A methionine at the very start of the chain marks the binding site on the target, a minor capsid protein from Cohnella nanjingensis, possibly shown here as a single domain. The site also includes a helix bearing a tryptophan, and strands that present arginine, tyrosine and aliphatic side chains.

Target sequence: MRERHVRWNIAQNPVEILLERTSKVRAGGGYRDEKSSHGPFTVRIYMASSAGANEKSSTVGTKNVSATFSLLADASADIRAGTDVTDRFEAAGVGSFEVSDVVPIMLQGEICGYQVKLEKVT

Starting design, an 85-residue minibinder: QNPNISKSDLIIIIRLKAVEEYQKKESKESLVEALASLVKQFEDENGLDLGISSEKLAKYLSKGGSSEEALEKFFDFLEALAKSQ

Here is the predicted structure of the unmutated complex.
């Protein structure tokens, strides 16, 4: 998937997100949380697993259908995951999410975009 | 059809899987076969009919001279498929 294909996929059902970033910053003899806003970014939220979507007759309940969400972003989106940084956002009509992982989409050493793993926040 | 999964969601999943196949396959011919099989497998898993034979798709993907060209043709095929009614 090249960057132009990432942009095309996003454009089919785009969502603007504003990340609320909590960063652990060294402060004296410990760490403190600093909050900041990053974005907006135009991204695509999609279902990453057919398990959440494949039970046509028996899975009328939304819990199984919505269990696995992912986010597709272009290479310019500064989305982070890790122990020192927590990114969270709300997507209207979809839910509230925390970023659990950011996996670059690599072709021949070029970053074409990001596959971002999400956890739904209760 | 599952109303909670759009055709364009399916295209994202297939395109990401196609990148994985490109990274694993050592020849254009093996990649082309894997990409055609990926579409068929995806149709079977999701109860879909995308309206193209594996043989016809493989012929289309083979027109380029390299694995990279075959992969790019596959991405363009999926985009064209999504635009069709």
């Amino acid at each position: 998937m090249r960057e132009r294909h990432v942009r095309w996929n996003i454009a089919q059902n785009p969502v603007e997100i504003l990340l609320e970033r909590t960063s652990k910053v060294r402060a004296g003899g410990g760490y403190r949380d600093e909050k900041s806003s990053h974005g907006p970014f135009t991204v695509r939220i999609y279902m990453a697993s057919s398990a959440g979507a494949n039970e046509k007759s028996s899975t009328v309940g939304t819990k199984n259908v919505s269990a696995t969400f992912s986010l597709l972003a272009d290479a310019s989106a500064d989305i982070r995951a890790g122990t020192d940084v927590t990114d969270r956002f709300e997507a209207a009509g979809v839910g509230s999410f925390e970023v659990s992982d950011v996996v670059p989409i690599m072709l021949q050493g070029e970053i074409c975009g990001y596959q971002v793993k999400l956890e739904k926040v209760t | 059809q599952n109303p909670n999964i759009s055709k364009s969601d399916l295209i994202i999943i297939i395109r990401l899987k196609a990148v994985e196949e490109y990274q694993k396959k050592e020849s254009k011919e093996s990649l082309v076969e894997a990409l055609a099989s990926l579409v068929k497998q995806f149709e079977d898993e999701n109860g879909l009919d995308l309206g193209i034979s594996s043989e016809k798709l493989a012929k289309y993907l083979s027109k380029g001279g390299s694995s990279e060209e075959a992969l790019e043709k596959f991405f363009d095929f999926l985009e064209a498929l999504a635009k069709s009614q």

The binder meets the site with helices 1 and 4, and each trial makes swaps in the best design so far. All structures and binding effects are computed predictions, with no experimental measurement behind them.

## Trial 1

L16F, E72K and A82I replace a leucine against target Met1, Ile105 and Gln115, a glutamate paired with Arg2, and an alanine against Trp8. Predicted binding is reduced. No reliable pose emerges, though lysine may repel target Arg2.

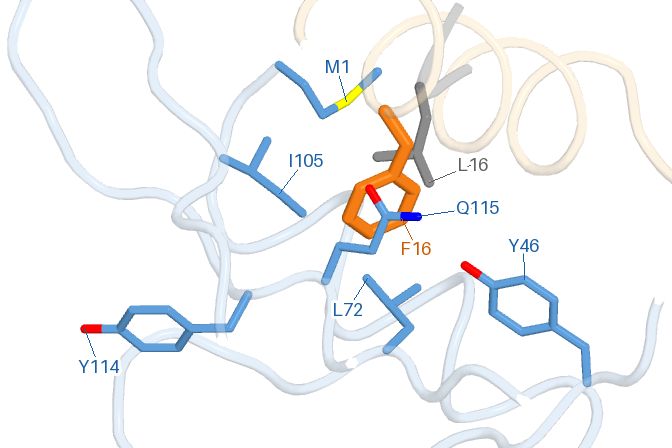
L16F near target Met1, Ile105 and Gln115, with the old side chain gray, the new one orange and target residues blue. Only one of the repeated predictions is pictured each time, with dashes for its possible hydrogen bonds; the text follows the consensus of the predictions, so the two can differ.

## Trial 2

Binder Asn4 grazes target Met47, while binder Tyr22 rests on Leu107 and hydrogen-bonds to Gln108. Together, N4F and Y22N are predicted to be harmful. The binder's placement becomes uncertain, and losing the tyrosine's contacts is one plausible cause.

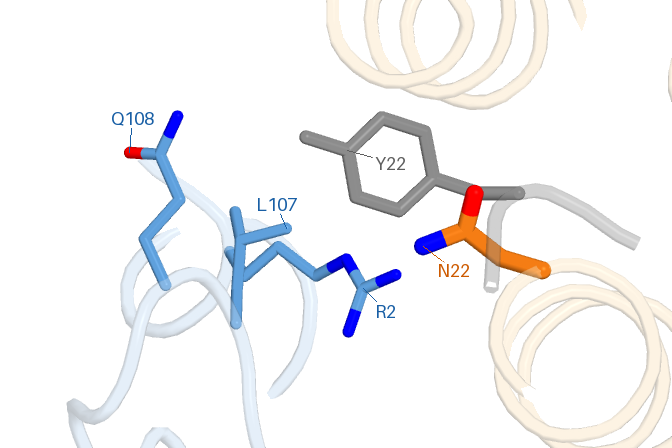
Y22N near target Leu107 and Gln108.

## Trial 3

Q23K replaces a glutamine hydrogen-bonded to the backbone of target Met106. Predicted affinity rises, and the swap is kept. The lysine only brushes Met106, so the contacts do not explain the gain.

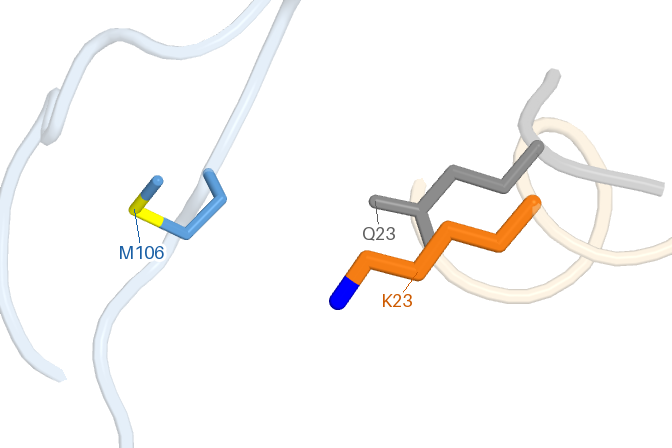
Q23K beside target Met106.

## Trial 4

D9N alters an aspartate that forms a salt bridge with target Arg44, lies against Tyr46 and hydrogen-bonds to the Met47 backbone. Predicted affinity falls sharply, and no dependable pose is found. Asparagine is similar in size but neutral, which suggests that the charge matters.

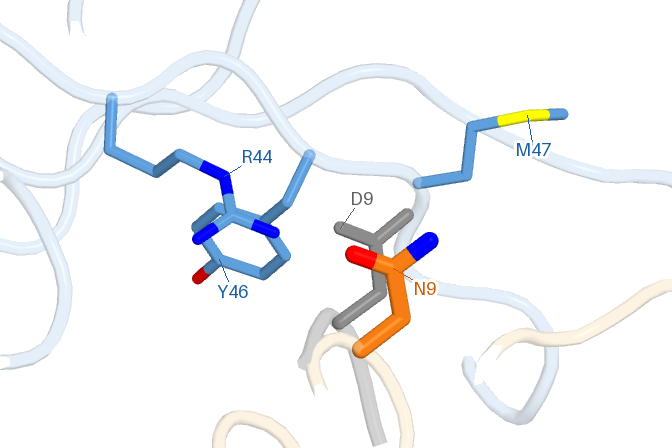
D9N laid onto the earlier pose, near target Arg44, Tyr46 and Met47.

## Trial 5

D9L replaces the same aspartate, alongside R15H and E79Y. Binder Arg15 touches target Met1 and hydrogen-bonds to Asn9 and the His5 backbone, and binder Glu79 lies against Trp8. The variant underperforms in silico. It cannot be placed reliably, and the missing partner for target Arg44 may contribute.

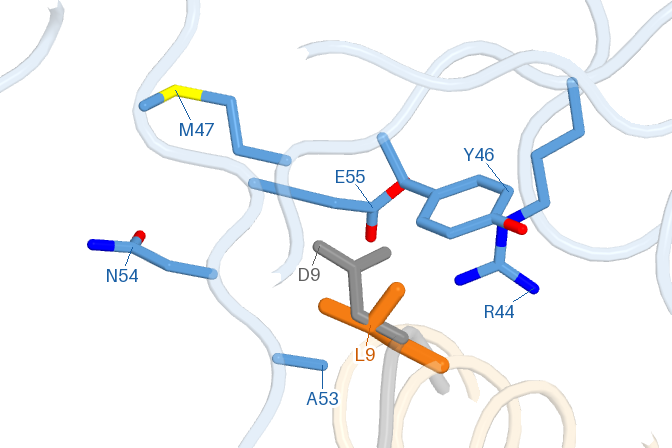
D9L near target Arg44, Tyr46 and Met47.

## Trial 6

N2F and E68I replace an asparagine skimming target Ser49 and a glutamate against Gln108. The pair is predicted to improve binding and is carried forward. Binder Phe2 makes no lasting contact, Ile68 meets target Arg2 and Gln108, and binder Ser8 gains target Gln12. The added packing may help, though neither swap is isolated.

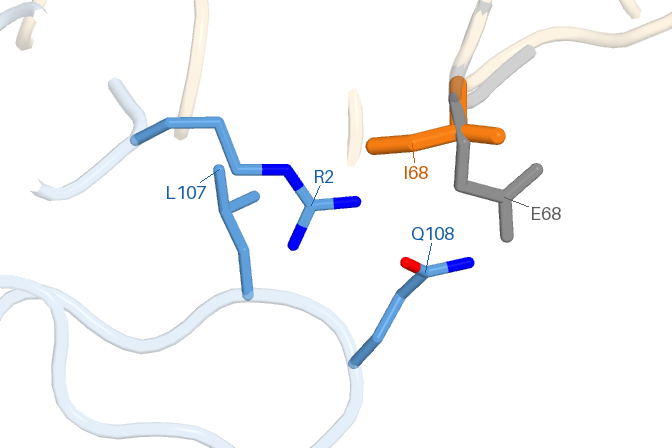
E68I near target Arg2, Leu107 and Gln108.

## Trial 7

Q1N and P3F change loop residues that have no persistent contact with the target. The variant outperforms in silico and becomes the best design so far. Neither new residue steadily engages the target, and binder Val19 loses target Met1, leaving the gain unexplained.

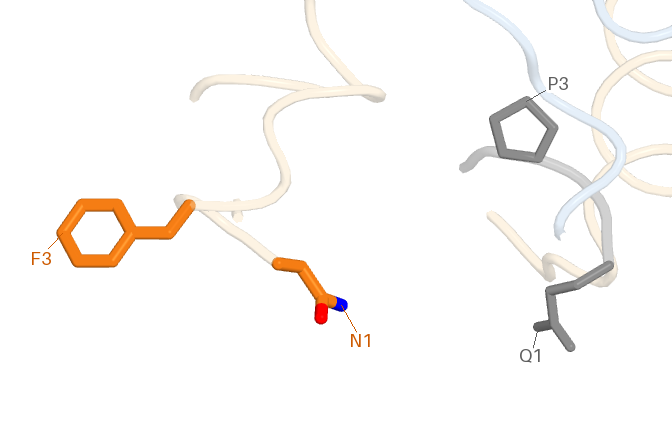
P3F and Q1N, with the old binder laid onto the new pose and no target residue close enough to draw.

## Trial 8

D9N, I12L and A82Q change the partner of target Arg44, an isoleucine nestled among Asn9, Arg44, Tyr46 and Leu72, and the alanine against Trp8. Predicted binding is greatly reduced. There is no trustworthy pose, and D9N could suffice to explain this, as in trial 4.

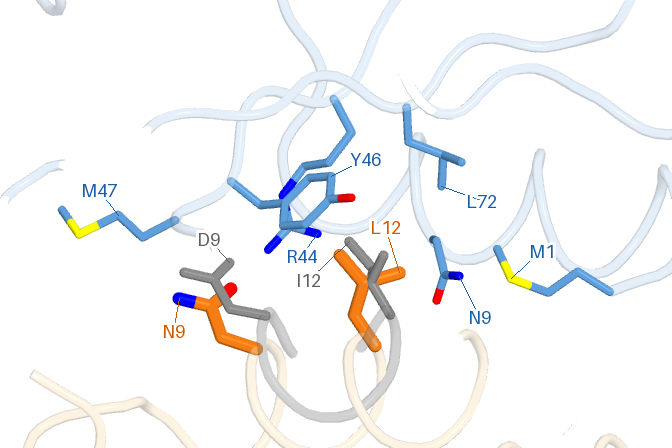
I12L and D9N laid onto the earlier pose, near target Asn9, Arg44 and Tyr46.

## Trial 9

E72D shortens the acid paired with target Arg2, and E79I replaces the glutamate against Trp8. The combination is predicted to be very harmful. With the complex poorly defined, the cause cannot be assigned to either swap.

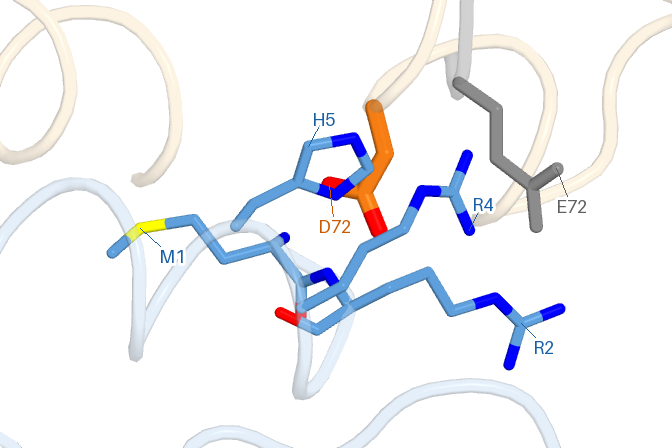
E72D laid onto the earlier pose, near target Arg2 and Arg4.

## Trial 10

I12L, R15M and F75L replace the isoleucine beside target Tyr46, the arginine bonded to His5 and Asn9, and a phenylalanine against Met1 and His5. Predicted binding is essentially unchanged, and the swaps are not adopted. Both leucines retain the old contacts, while binder Met15 touches only target Met1. New packing, including binder Lys83 against target Trp8, may offset the lost hydrogen bonds.

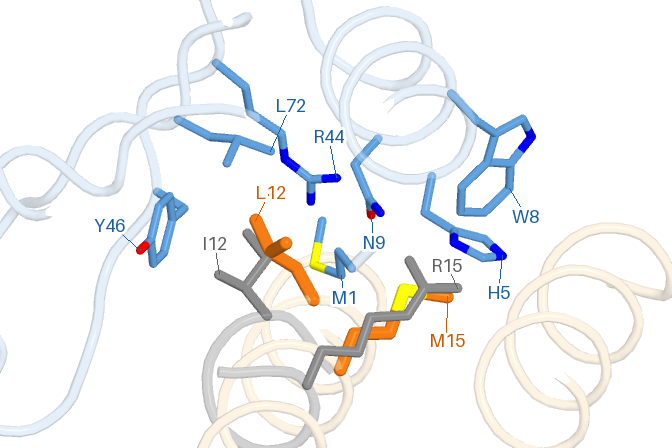
I12L and R15M near target Met1, His5, Asn9 and Tyr46.

## Trial 11

D9N and I12L change two residues that both contact target Arg44 and Tyr46. They are predicted to impair binding severely, and no reliable pose results. Since I12L was part of a harmless set in trial 10, the lost charge is the likelier cause.

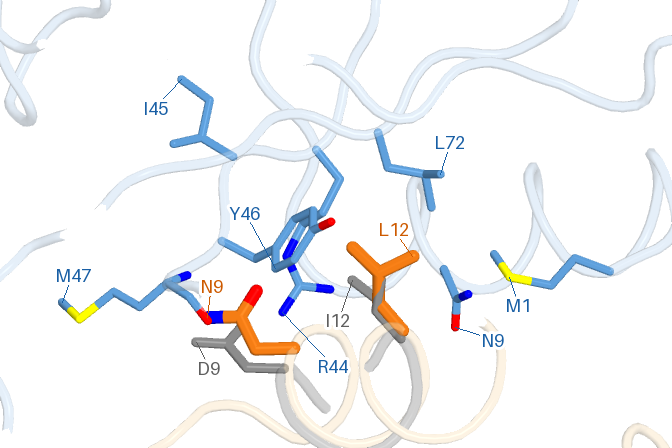
I12L and D9N laid onto the earlier pose, near target Arg44, Tyr46 and Leu72.

## Trial 12

I12L, beside target Arg44 and Tyr46, now accompanies V19Q, which replaces a valine against target Leu107. Predicted affinity falls steeply. Binder Gln19 hydrogen-bonds to the backbones of target Met1 and Met106, but binder Leu12, Ile68 and Leu71 lose target Arg2 or other partners: Arg44 for Leu12, Arg2 for Ile68 and Leu107 for Leu71. The longer, polar glutamine may disturb the surrounding fit.

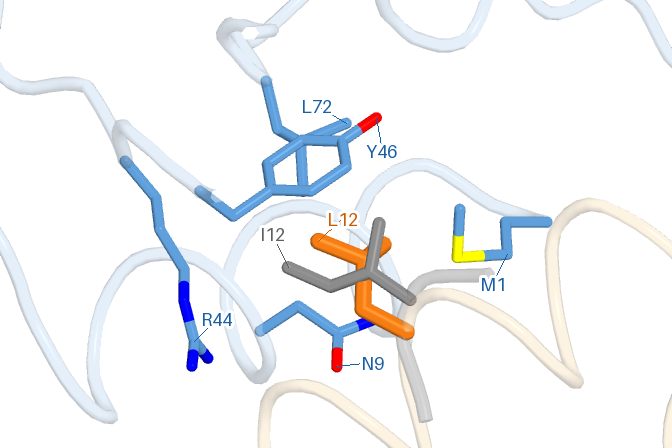
I12L near target Asn9, Arg44, Tyr46 and Leu72.

## Trial 13

R15Q and I68Q replace the arginine bonded to target His5 and Asn9 and the isoleucine against Arg2 and Gln108. The variant underperforms badly in silico. Both glutamines form hydrogen bonds, yet binder Ile11, Ile12 and Asp76 lose target Trp8, Leu72 and His5, respectively. Polar contacts apparently fail to compensate for looser packing.

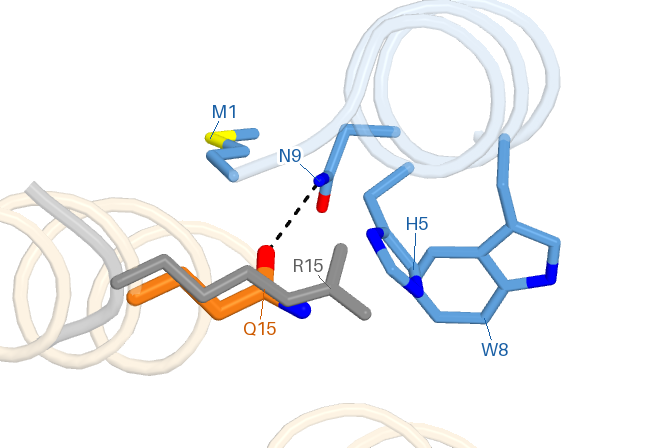
R15Q near target Met1, His5 and Asn9.

## Trial 14

L16H and F75S change two hydrophobic residues that both rest against target Met1. Predicted binding is strongly reduced. The pose is unresolved, but polar side chains probably make a poor enclosure for methionine.

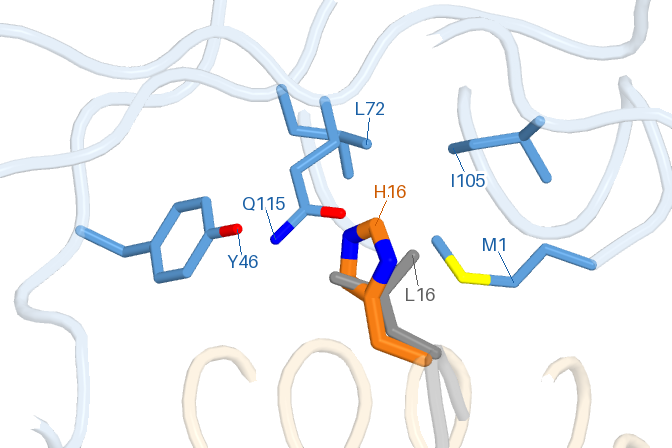
L16H laid onto the earlier pose, near target Met1, Ile105 and Gln115.

## Trial 15

L71R replaces a leucine against target Leu107, and F75Y adds a hydroxyl to the ring against Met1 and His5. These swaps are predicted to be highly harmful. No convincing pose remains, perhaps because burying a charge or a hydroxyl here is costly.

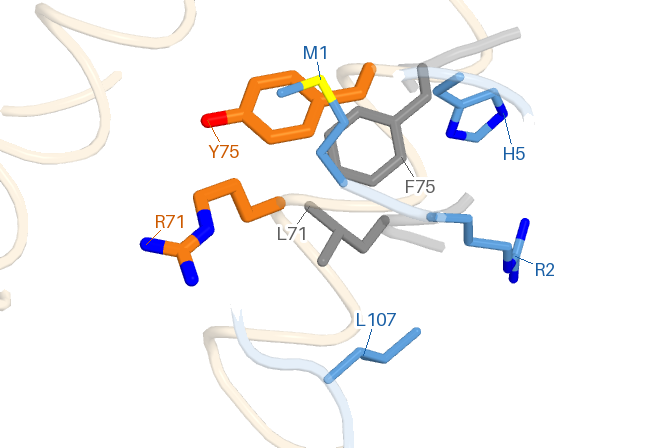
F75Y and L71R near target Met1, His5 and Leu107.

## Trial 16

I12M and R15Y change residues that contact target Asn9, while D76N neutralizes an aspartate paired with Arg4 and hydrogen-bonded to His5. Predicted affinity falls by a wide margin. Binder Met12 keeps the old contacts, Tyr15 packs without hydrogen bonds, and Asn76 retains only a hydrogen bond to target Arg4. The lost salt bridge or the bulky tyrosine may be responsible.

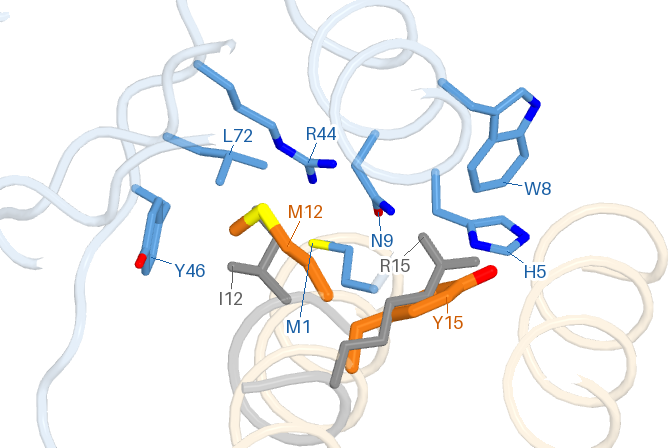
I12M and R15Y near target Met1, His5, Asn9 and Tyr46.

## Trial 17

R15M, N46Y and E72D replace the arginine bonded to target His5 and Asn9, a helix 2 asparagine without steady target contact, and the glutamate paired with Arg2. The set is predicted to be helpful and is kept.

Binder Met15 touches target Met1, Asp72 preserves the salt bridge, and the new tyrosine makes no lasting contact. Binder Phe75 and Lys83 gain target Leu107 and Trp8, respectively, which may outweigh contacts lost elsewhere. Tolerance of E72D here also points toward E79I as the problem in trial 9.

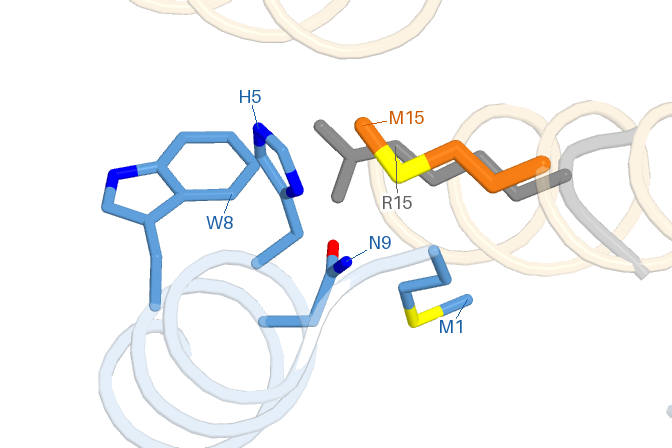
R15M near target Met1, His5, Trp8 and Asn9.

## Trial 18

D9N and I12L are applied to the updated design, where both old residues still contact target Arg44 and Tyr46. Predicted binding is reduced. Binder Leu12 keeps the old contacts and adds target Met1, but binder Asn9 holds only a hydrogen bond to target Arg44, again implicating the lost charge.

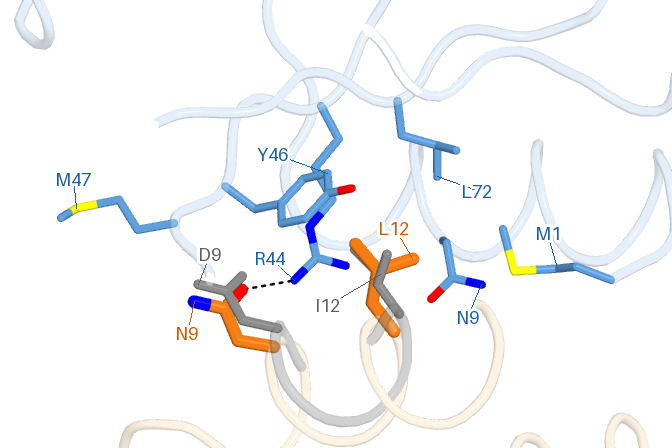
I12L and D9N near target Met1, Arg44 and Tyr46.

## The resulting design

The best design overall comes from trial 17 and far outperforms the start in silico. It carries Q1N, N2F, P3F, R15M, Q23K, N46Y, E68I and E72D.

Final sequence: NFFNISKSDLIIIIMLKAVEEYKKKESKESLVEALASLVKQFEDEYGLDLGISSEKLAKYLSKGGSSIEALDKFFDFLEALAKSQ

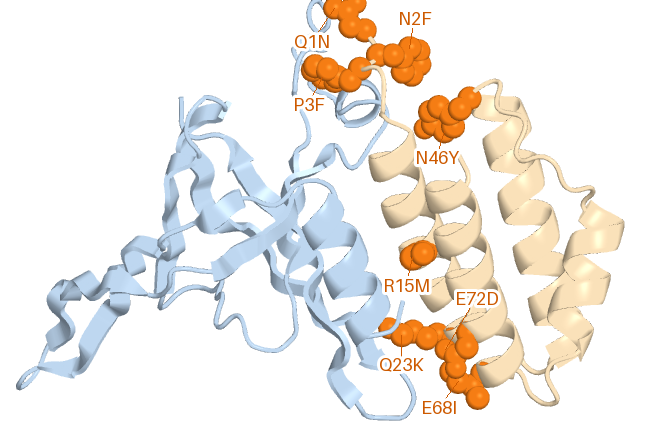
The final complex, with the target pale blue, the binder pale orange and side chains that differ from the start as orange spheres.

The predictions favor acidic binder residues opposite the target's arginines: Asp9 for Arg44, Asp72 or Glu72 for Arg2, and Asp76 for Arg4. Support is firmest for Asp9, the only one of these changed alone.

They also favor hydrophobic packing, with binder Met15, Leu16, Val19 and Phe75 around target Met1, binder Ile12 against target Tyr46 and Leu72, and binder Tyr22 and Leu71 against target Leu107. At the edges of this group, binder Ile68 meets target Arg2 and Gln108, while binder Glu79, Ala82 and Lys83 cover target Trp8.

The clearest change to avoid is neutralizing binder Asp9. Combined swaps also argue, less directly, against polar or charged side chains at binder positions 16, 19, 71 and 75, and against gaining hydrogen bonds at the expense of packing.